Scientist: The target is an ArnR1-like winged helix-turn-helix domain-containing protein from Thermoprotei.

Target sequence: MKKRSRARIVYDILNHLAFRGSTTITGVSYIARMPYDRAEELVMDLEKRGLVRITKTESGRIVSITDKGLKALEDLEKAIKILEKLGLDTT

Starting minibinder: NEELEEELGSVKFNLKLFRKARDLQRDAEAAGGDDKAARAKRKETRAMFKNTKNLVLKAARKLLKKAKAAGDKKNIKKAKEIIREVEAN

Modelled complex:
């Protein structure tokens, strides 16, 4: 299986959040297939860009999608579909 | 109005997510089963349905508010129709 592009990884994370509401940083590590520390860095970058929100709860840090994140998901989906139509590798 | 068209696009995207989650939820309910996997699948799809319903309603109500402020009768009607569809499910 080929390594997913960073754009596809971000799409998978945001899509998961849109359907499920939230996940943990550990959950992101599974979606992204990254070690925890790498997934944490990615989540922090997404939060810095305003695409996700991190909320501290009694059960740990919860990652959820923002309105800007939903727009980014929409834009990413369109971009990936265009690349697939052109026969470009997006996986 | 470019802002309203952008909001309408977001509503349509979220409506697509809602319809997909609704179909998954309906399929899981129709499949039935009393084992742990079947119950987990129904719980999962019910949560997805609920979350996507909230997302599309939030987007449609935002469009409705902005369309009313702009006097855009076409988008007011579209927003109301989408809200009615979503709430009926």
């Amino acid at each position: 299986m080929k390594k997913r592009s960073r754009a596809r990884i971000v799409y998978d994370i945001l899509n998961h959040l849109a359907f499920r509401g939230s996940t943990t940083i550990t959950g992101v590590s599974y979606i992204a297939r990254m070690p925890y520390d790498r997934a944490e860095e990615l989540v922090m970058d997404l939060e810095k860009r305003g695409l996700v929100r991190i909320t501290k709860t009694e059960s740990g840090r919860i990652v959820s999608i923002t309105d800007k994140g939903l727009k980014a998901l929409e834009d990413l989906e369109k971009a990936i579909k265009i690349l697939e139509k052109l026969g470009l590798d997006t996986t | 109005n470019e802002e309203l068209e952008e909001e309408l696009g977001s509503v349509k995207f979220n409506l697509k997510l809602f319809r997909k989650a609704r179909d998954l939820q309906r399929d899981a309910e129709a499949a039935g089963g009393d084992d742990k996997a079947a119950r987990a699948k129904r719980k999962e799809t019910r949560a997805m349905f609920k979350n996507t319903k909230n997302l599309v309603l939030k987007a449609a109500r935002k469009l409705l508010k902005k369309a009313k402020a702009a006097g855009d009768k076409k988008n007011i009607k579209k927003a109301k129709e989408i809200i009615r569809e979503v709430e009926a499910n």

Colleague: All structures and binding outcomes here are computed, not measured.

Scientist: The first trial makes S10N and L55D in the binder. Ser10 grazes target Glu74, and Leu55 rests against target Ala18 and Leu70. What happens?

Colleague: The pair is predicted to impair binding greatly, leaving no reliable pose. A charge on that nonpolar patch is a plausible cause.

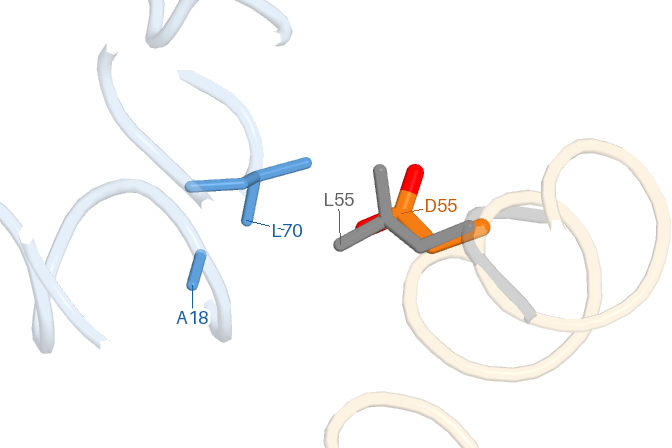
L55D beside target Ala18 and Leu70, with the old side chain gray, the new one orange and target residues blue. In every panel, a dashed line is a polar contact in that particular model; the text goes by what most predictions agree on, which may be fewer bonds.

Scientist: What about L17H, K20V and N51Y? Leu17 and Lys20 lie against target Phe19, and Asn51 hydrogen-bonds to the target's Ala18 backbone.

Colleague: They are predicted to be severely damaging. No convincing complex forms, perhaps because the fit around Phe19 is disturbed from several sides.

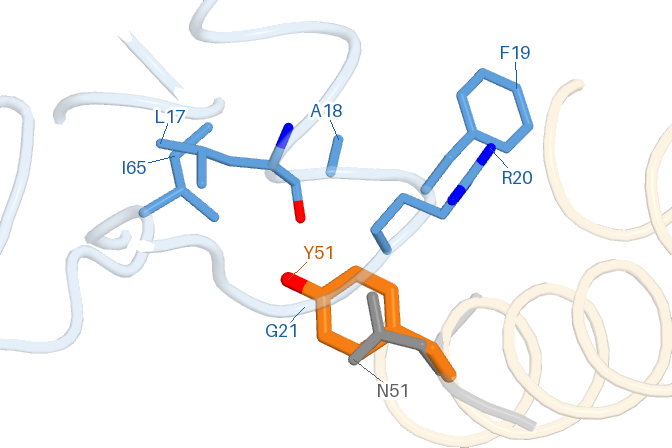
N51Y on the earlier pose, near target Ala18, Phe19 and Arg20.

Scientist: And A47G with L55I, in helix 2? Ala47 brushes target Phe19, while Leu55 covers target Ala18 and Leu70.

Colleague: This is predicted to improve binding and becomes the template, the design that further changes build on. Both positions keep their contacts, while binder Ser10 gains a hydrogen bond to target Glu74 and binder Phe13 reaches target Glu77. Either change might help the helices settle.

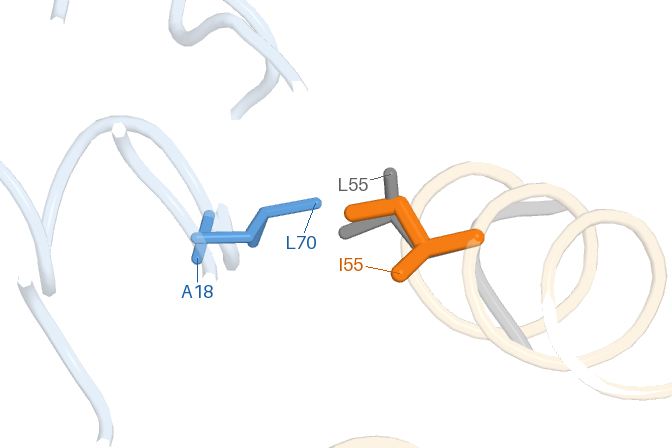
L55I beside target Ala18 and Leu70.

Scientist: Next are S10I, K20L and I55G, replacing residues that contact target Glu74, Phe19 and the Ala18/Leu70 patch, respectively.

Colleague: The predicted effect is strongly deleterious, with no trustworthy pose. Isoleucine cannot make serine's hydrogen bond and glycine has no side chain to pack, so both may contribute.

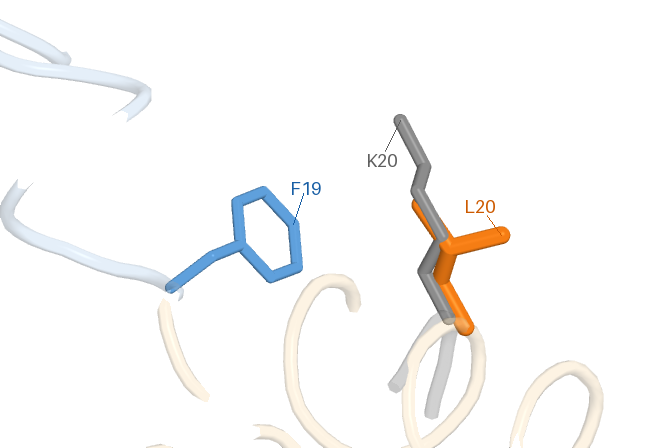
K20L on the earlier pose, beside target Phe19.

Scientist: How does A21G fare alone? Ala21 sits against target Phe19.

Colleague: It is predicted to be neutral, so the template keeps alanine. Gly21 hardly reaches Phe19, and binder Asn51 switches its hydrogen bonding from the target's Ala18 backbone to that of Phe19 and Arg20. The methyl group seems dispensable.

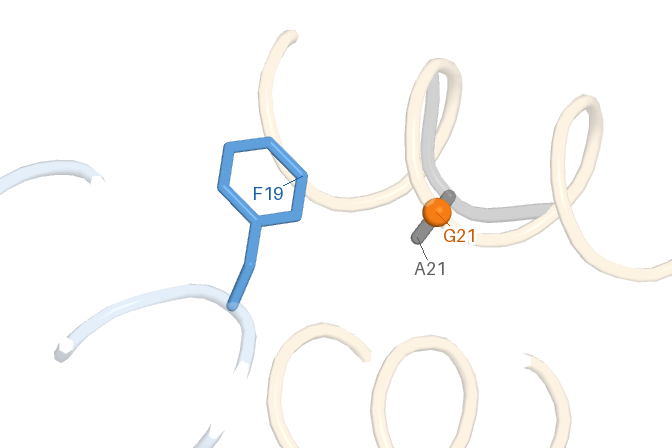
A21G beside target Phe19.

Scientist: Consider E7K, N14Y and N54R. Asn14 skims target Leu70; Glu7 and Asn54 have no stable target contact.

Colleague: Together they are predicted to be advantageous, and all enter the template. Tyr14 packs against Leu70, plausibly extending the nonpolar interface. Lys7 and Arg54 find no steady partner, though their share cannot be separated out.

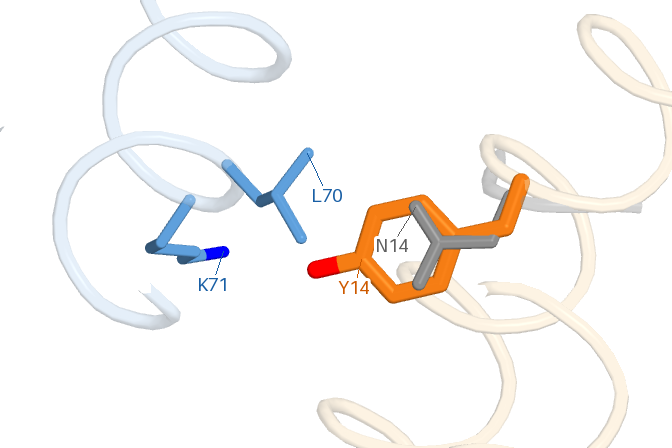
N14Y near target Leu70 and Lys71.

Scientist: What of K16H and M48F? Lys16 forms a salt bridge with target Glu77, near the like charge of target Lys81. Met48 lies on target Phe19 and Arg20.

Colleague: They are predicted to impair binding sharply, and the pose becomes uncertain. Mostly uncharged histidine probably loses the bridge, and a rigid ring may not fit where flexible methionine does.

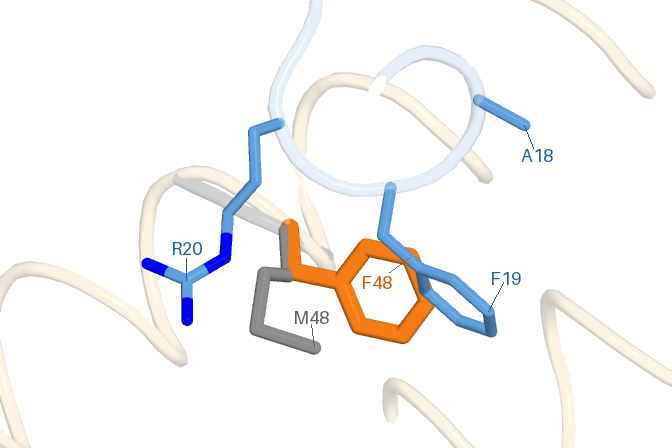
M48F on the earlier pose, near target Ala18, Phe19 and Arg20.

Scientist: Now S10Y, K20D and K62R. Ser10 bonds to target Glu74, Lys20 leans on target Phe19, and Lys62 just reaches target Asp67.

Colleague: This set is predicted to be highly damaging, without a dependable pose. Tyrosine may crowd serine's site, and aspartate lacks lysine's long hydrocarbon stretch for packing.

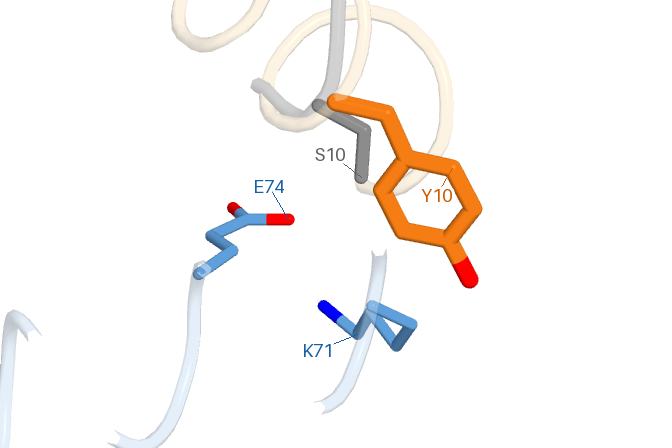
S10Y on the earlier pose, near target Lys71 and Glu74.

Scientist: And K16D, L17W and E44D? Lys16 pairs with target Glu77, Leu17 meets target Phe19, and Glu44 packs and forms a salt bridge with target Arg20.

Colleague: Predicted binding is badly impaired, and the binder has no clear placement. Asp16 could repel Glu77, tryptophan may be too large, and Asp44 too short.

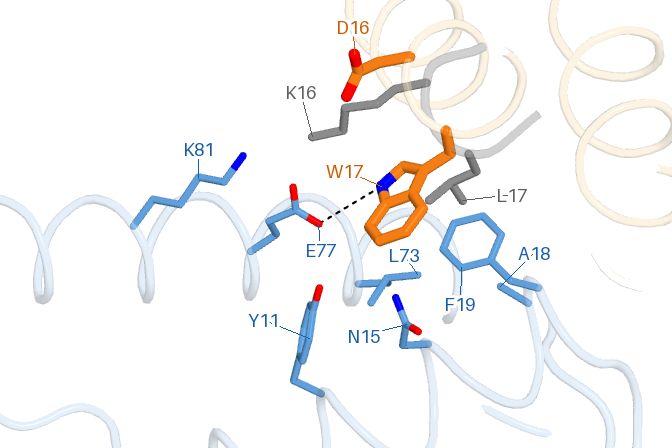
L17W and K16D near target Phe19, Leu73, Glu77 and Lys81.

Scientist: Take G47M with M48V. Gly47 grazes target Phe19, and Met48 spans target Phe19 and Arg20.

Colleague: That is predicted to be very deleterious. No reliable complex emerges; valine may lack the reach needed, or Met47 may crowd the interface.

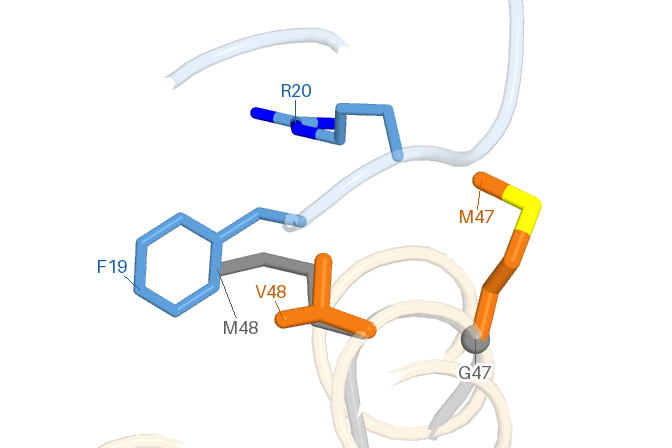
M48V and G47M on the earlier pose, beside target Phe19 and Arg20.

Scientist: What do G9Y, T52I and I55F do? Gly9 brushes target Glu74, Thr52 contacts target Phe19, and Ile55 covers target Ala18 and Leu70.

Colleague: They are predicted to impair binding heavily, and the pose shifts. Tyr9 hydrogen-bonds to target Glu77 and meets target Lys78, Phe55 lies on target Asp67 and Leu70, and Ile52 has no steady contact. Binder Tyr14 and Glu44 gain hydrogen bonds to target Glu74 and Ser22, respectively. But Tyr14 leaves Leu70, binder Ala21 leaves Phe19, and binder Glu6 loses a salt bridge to target Lys71. The new bonds apparently cannot repay those losses.

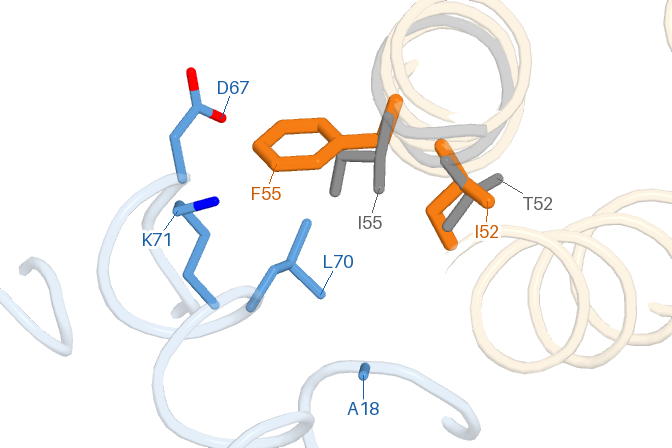
I55F and T52I in the new pose, near target Ala18, Asp67, Leu70 and Lys71.

Scientist: How about K20R and G47A? Lys20 rests on target Phe19, which Gly47 only skims.

Colleague: The pair is predicted to be strongly damaging. Arg20 and Ala47 make the same contacts as before, so these don't explain the loss.

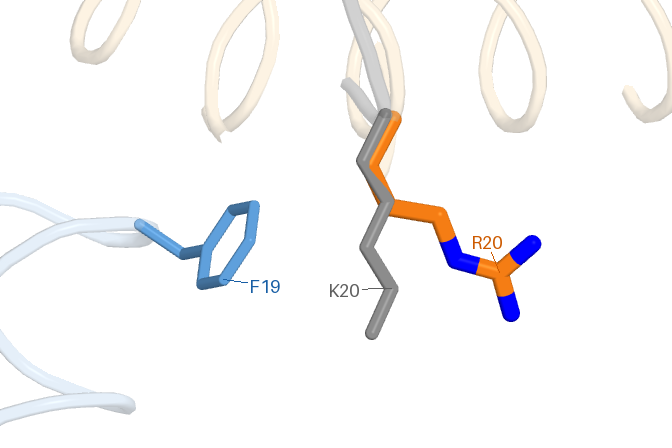
K20R beside target Phe19.

Scientist: Then M48A, N51F and T52L? Met48 touches target Phe19 and Arg20, Asn51 bonds to the target's Ala18 backbone, and Thr52 adjoins Phe19.

Colleague: A large deleterious effect is predicted, with no credible pose. Losing a hydrogen bond while redistributing bulk probably spoils the fit around Phe19.

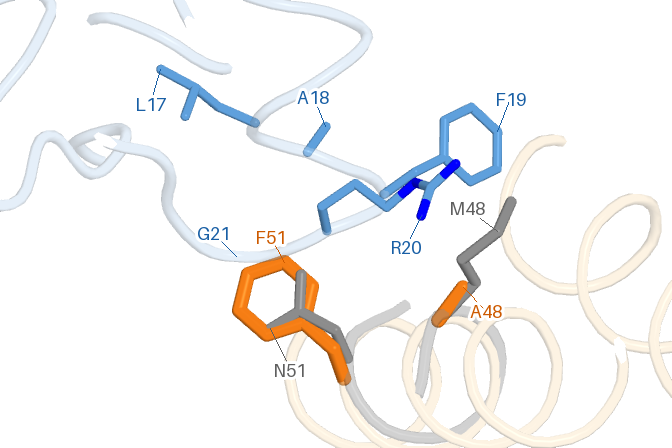
N51F and M48A on the earlier pose, near target Ala18, Phe19 and Arg20.

Scientist: And F49K? Phe49, in helix 2, makes no lasting target contact.

Colleague: It is predicted to be beneficial and joins the template. Lys49 makes none either, so the contacts leave this gain unexplained.

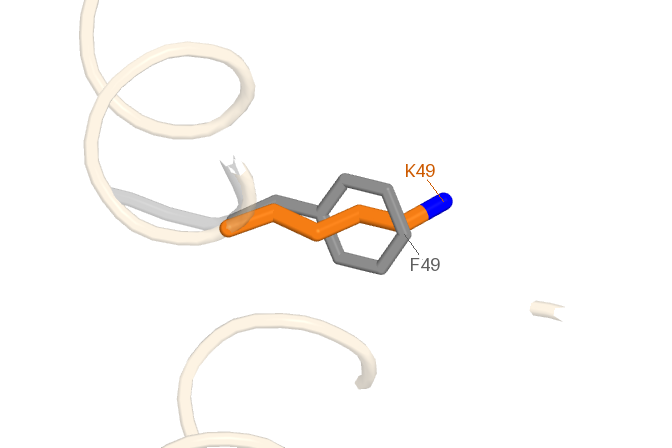
F49K, with no target residue close enough to draw.

Scientist: Next come D27E, M48A and I76V. Of the old residues, only Met48 steadily touches the target, at Phe19 and Arg20.

Colleague: These are predicted to impair binding greatly. Ala48 still meets Phe19 but loses Arg20, suggesting that length matters here, though the other changes could contribute.

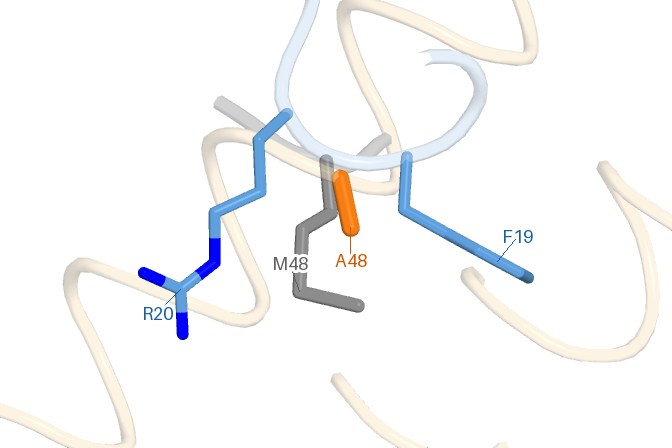
M48A beside target Phe19 and Arg20.

Scientist: What about L17Q, E44I and K58Q? Leu17 contacts target Phe19, while Glu44 and Lys58 form salt bridges with target Arg20 and Asp67.

Colleague: They are predicted to be severely deleterious, leaving the pose unresolved. Removing both charges while making a nonpolar contact polar is the likely reason.

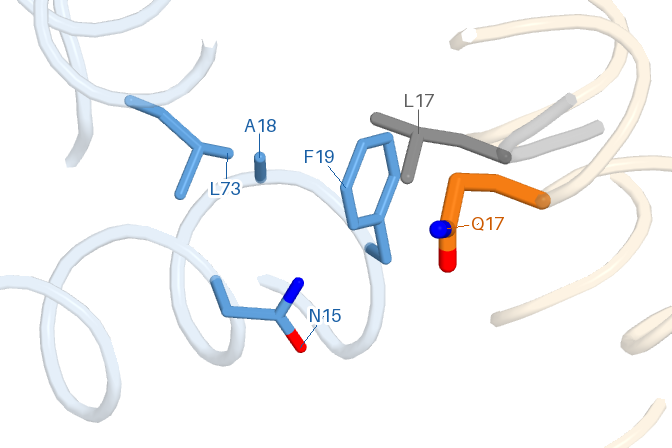
L17Q near target Asn15, Ala18, Phe19 and Leu73.

Scientist: And N51D alone? In the current template, Asn51 hydrogen-bonds to the backbone of target Phe19 and Arg20.

Colleague: That single change is predicted to be highly damaging, and no dependable pose remains. Aspartate has a similar size but cannot donate a side-chain hydrogen bond, and its charge may repel backbone carbonyls.

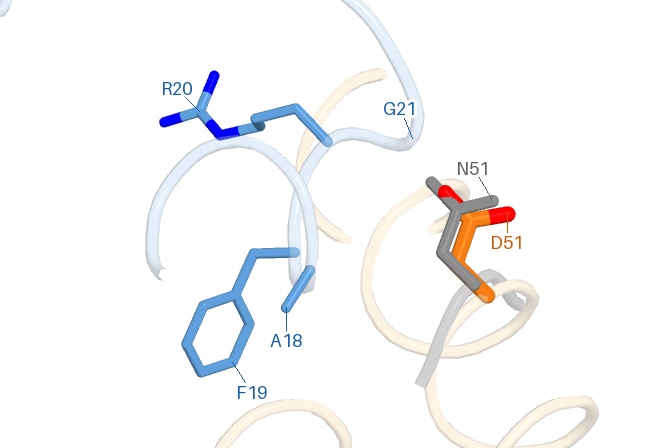
N51D on the earlier pose, near target Ala18, Phe19, Arg20 and Gly21.

Scientist: How do F13V and K16H fare? Phe13 lies across target Leu73, Glu74 and Glu77, and Lys16 pairs with that same Glu77.

Colleague: Binding is predicted to be much impaired, with no clear placement. Valine probably covers too little of the target helix, and histidine may again forfeit the salt bridge.

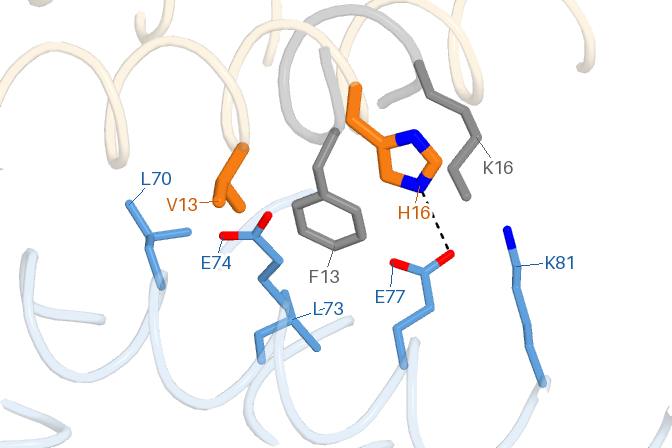
F13V and K16H near target Leu73, Glu74, Edu77 and Lys81.

Scientist: And F13A with E44L? Phe13 covers that same target helix, and Glu44 pairs with target Arg20.

Colleague: The combination is predicted to be strongly deleterious. No convincing complex appears, plausibly because it gives up both aromatic packing and a salt bridge.

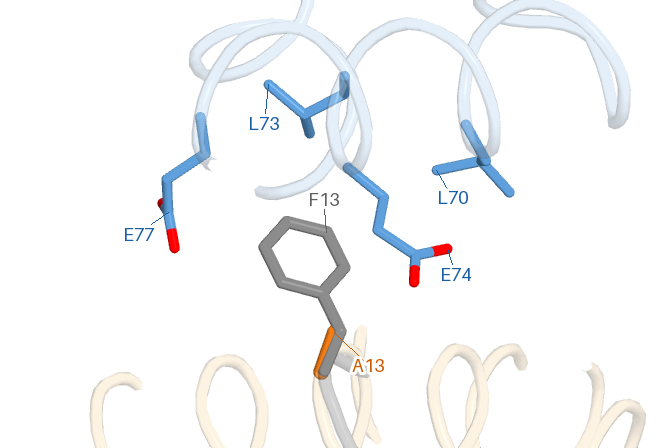
F13A on the earlier pose, near target Leu70, Leu73, Glu74 and Glu77.

Scientist: Which design comes out best overall?

Colleague: The template carrying E7K, N14Y, A47G, F49K, N54R and L55I, which is predicted to bind far better than the start: NEELEEKLGSVKFYLKLFRKARDLQRDAEAAGGDDKAARAKRKETRGMKKNTKRIVLKAARKLLKKAKAAGDKKNIKKAKEIIREVEAN

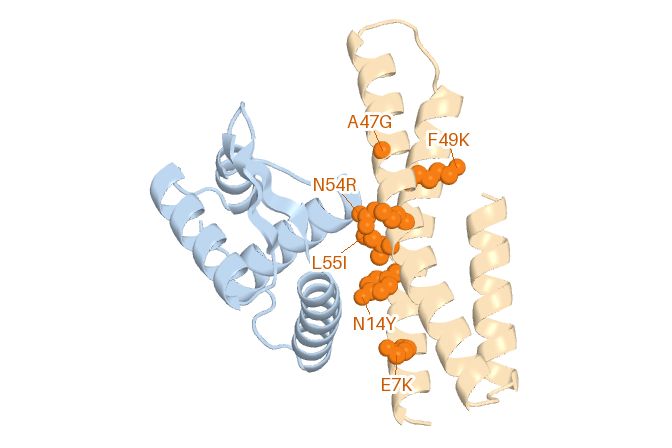
The final complex, with the target pale blue, the binder pale orange and side chains that differ from the start as orange spheres.

Scientist: So what does this target want from a binder?

Colleague: The predictions favor a snug enclosure for target Phe19, built from binder Leu17, Lys20, Ala21, Met48 and Thr52, with a neutral hydrogen-bond donor, Asn51, facing the nearby target backbone. They also favor nonpolar cover alongside: aromatic Phe13 on target Leu73, aromatic Tyr14 on target Leu70, and aliphatic Ile55 on target Ala18 and Leu70. Around these, binder Glu6, Lys16, Glu44 and Lys58 complement the charges of target Lys71, Glu77, Arg20 and Asp67, respectively, and small, polar Ser10 bonds to target Glu74.

They disfavor aspartate at binder position 51 and, less certainly because those changes came in groups, added bulk around Phe19, shorter side chains at 13, 48 or 55, and broken salt bridges. Contacts are not the whole story, though: F49K is predicted to help without a steady one, and K20R with G47A to harm while keeping theirs.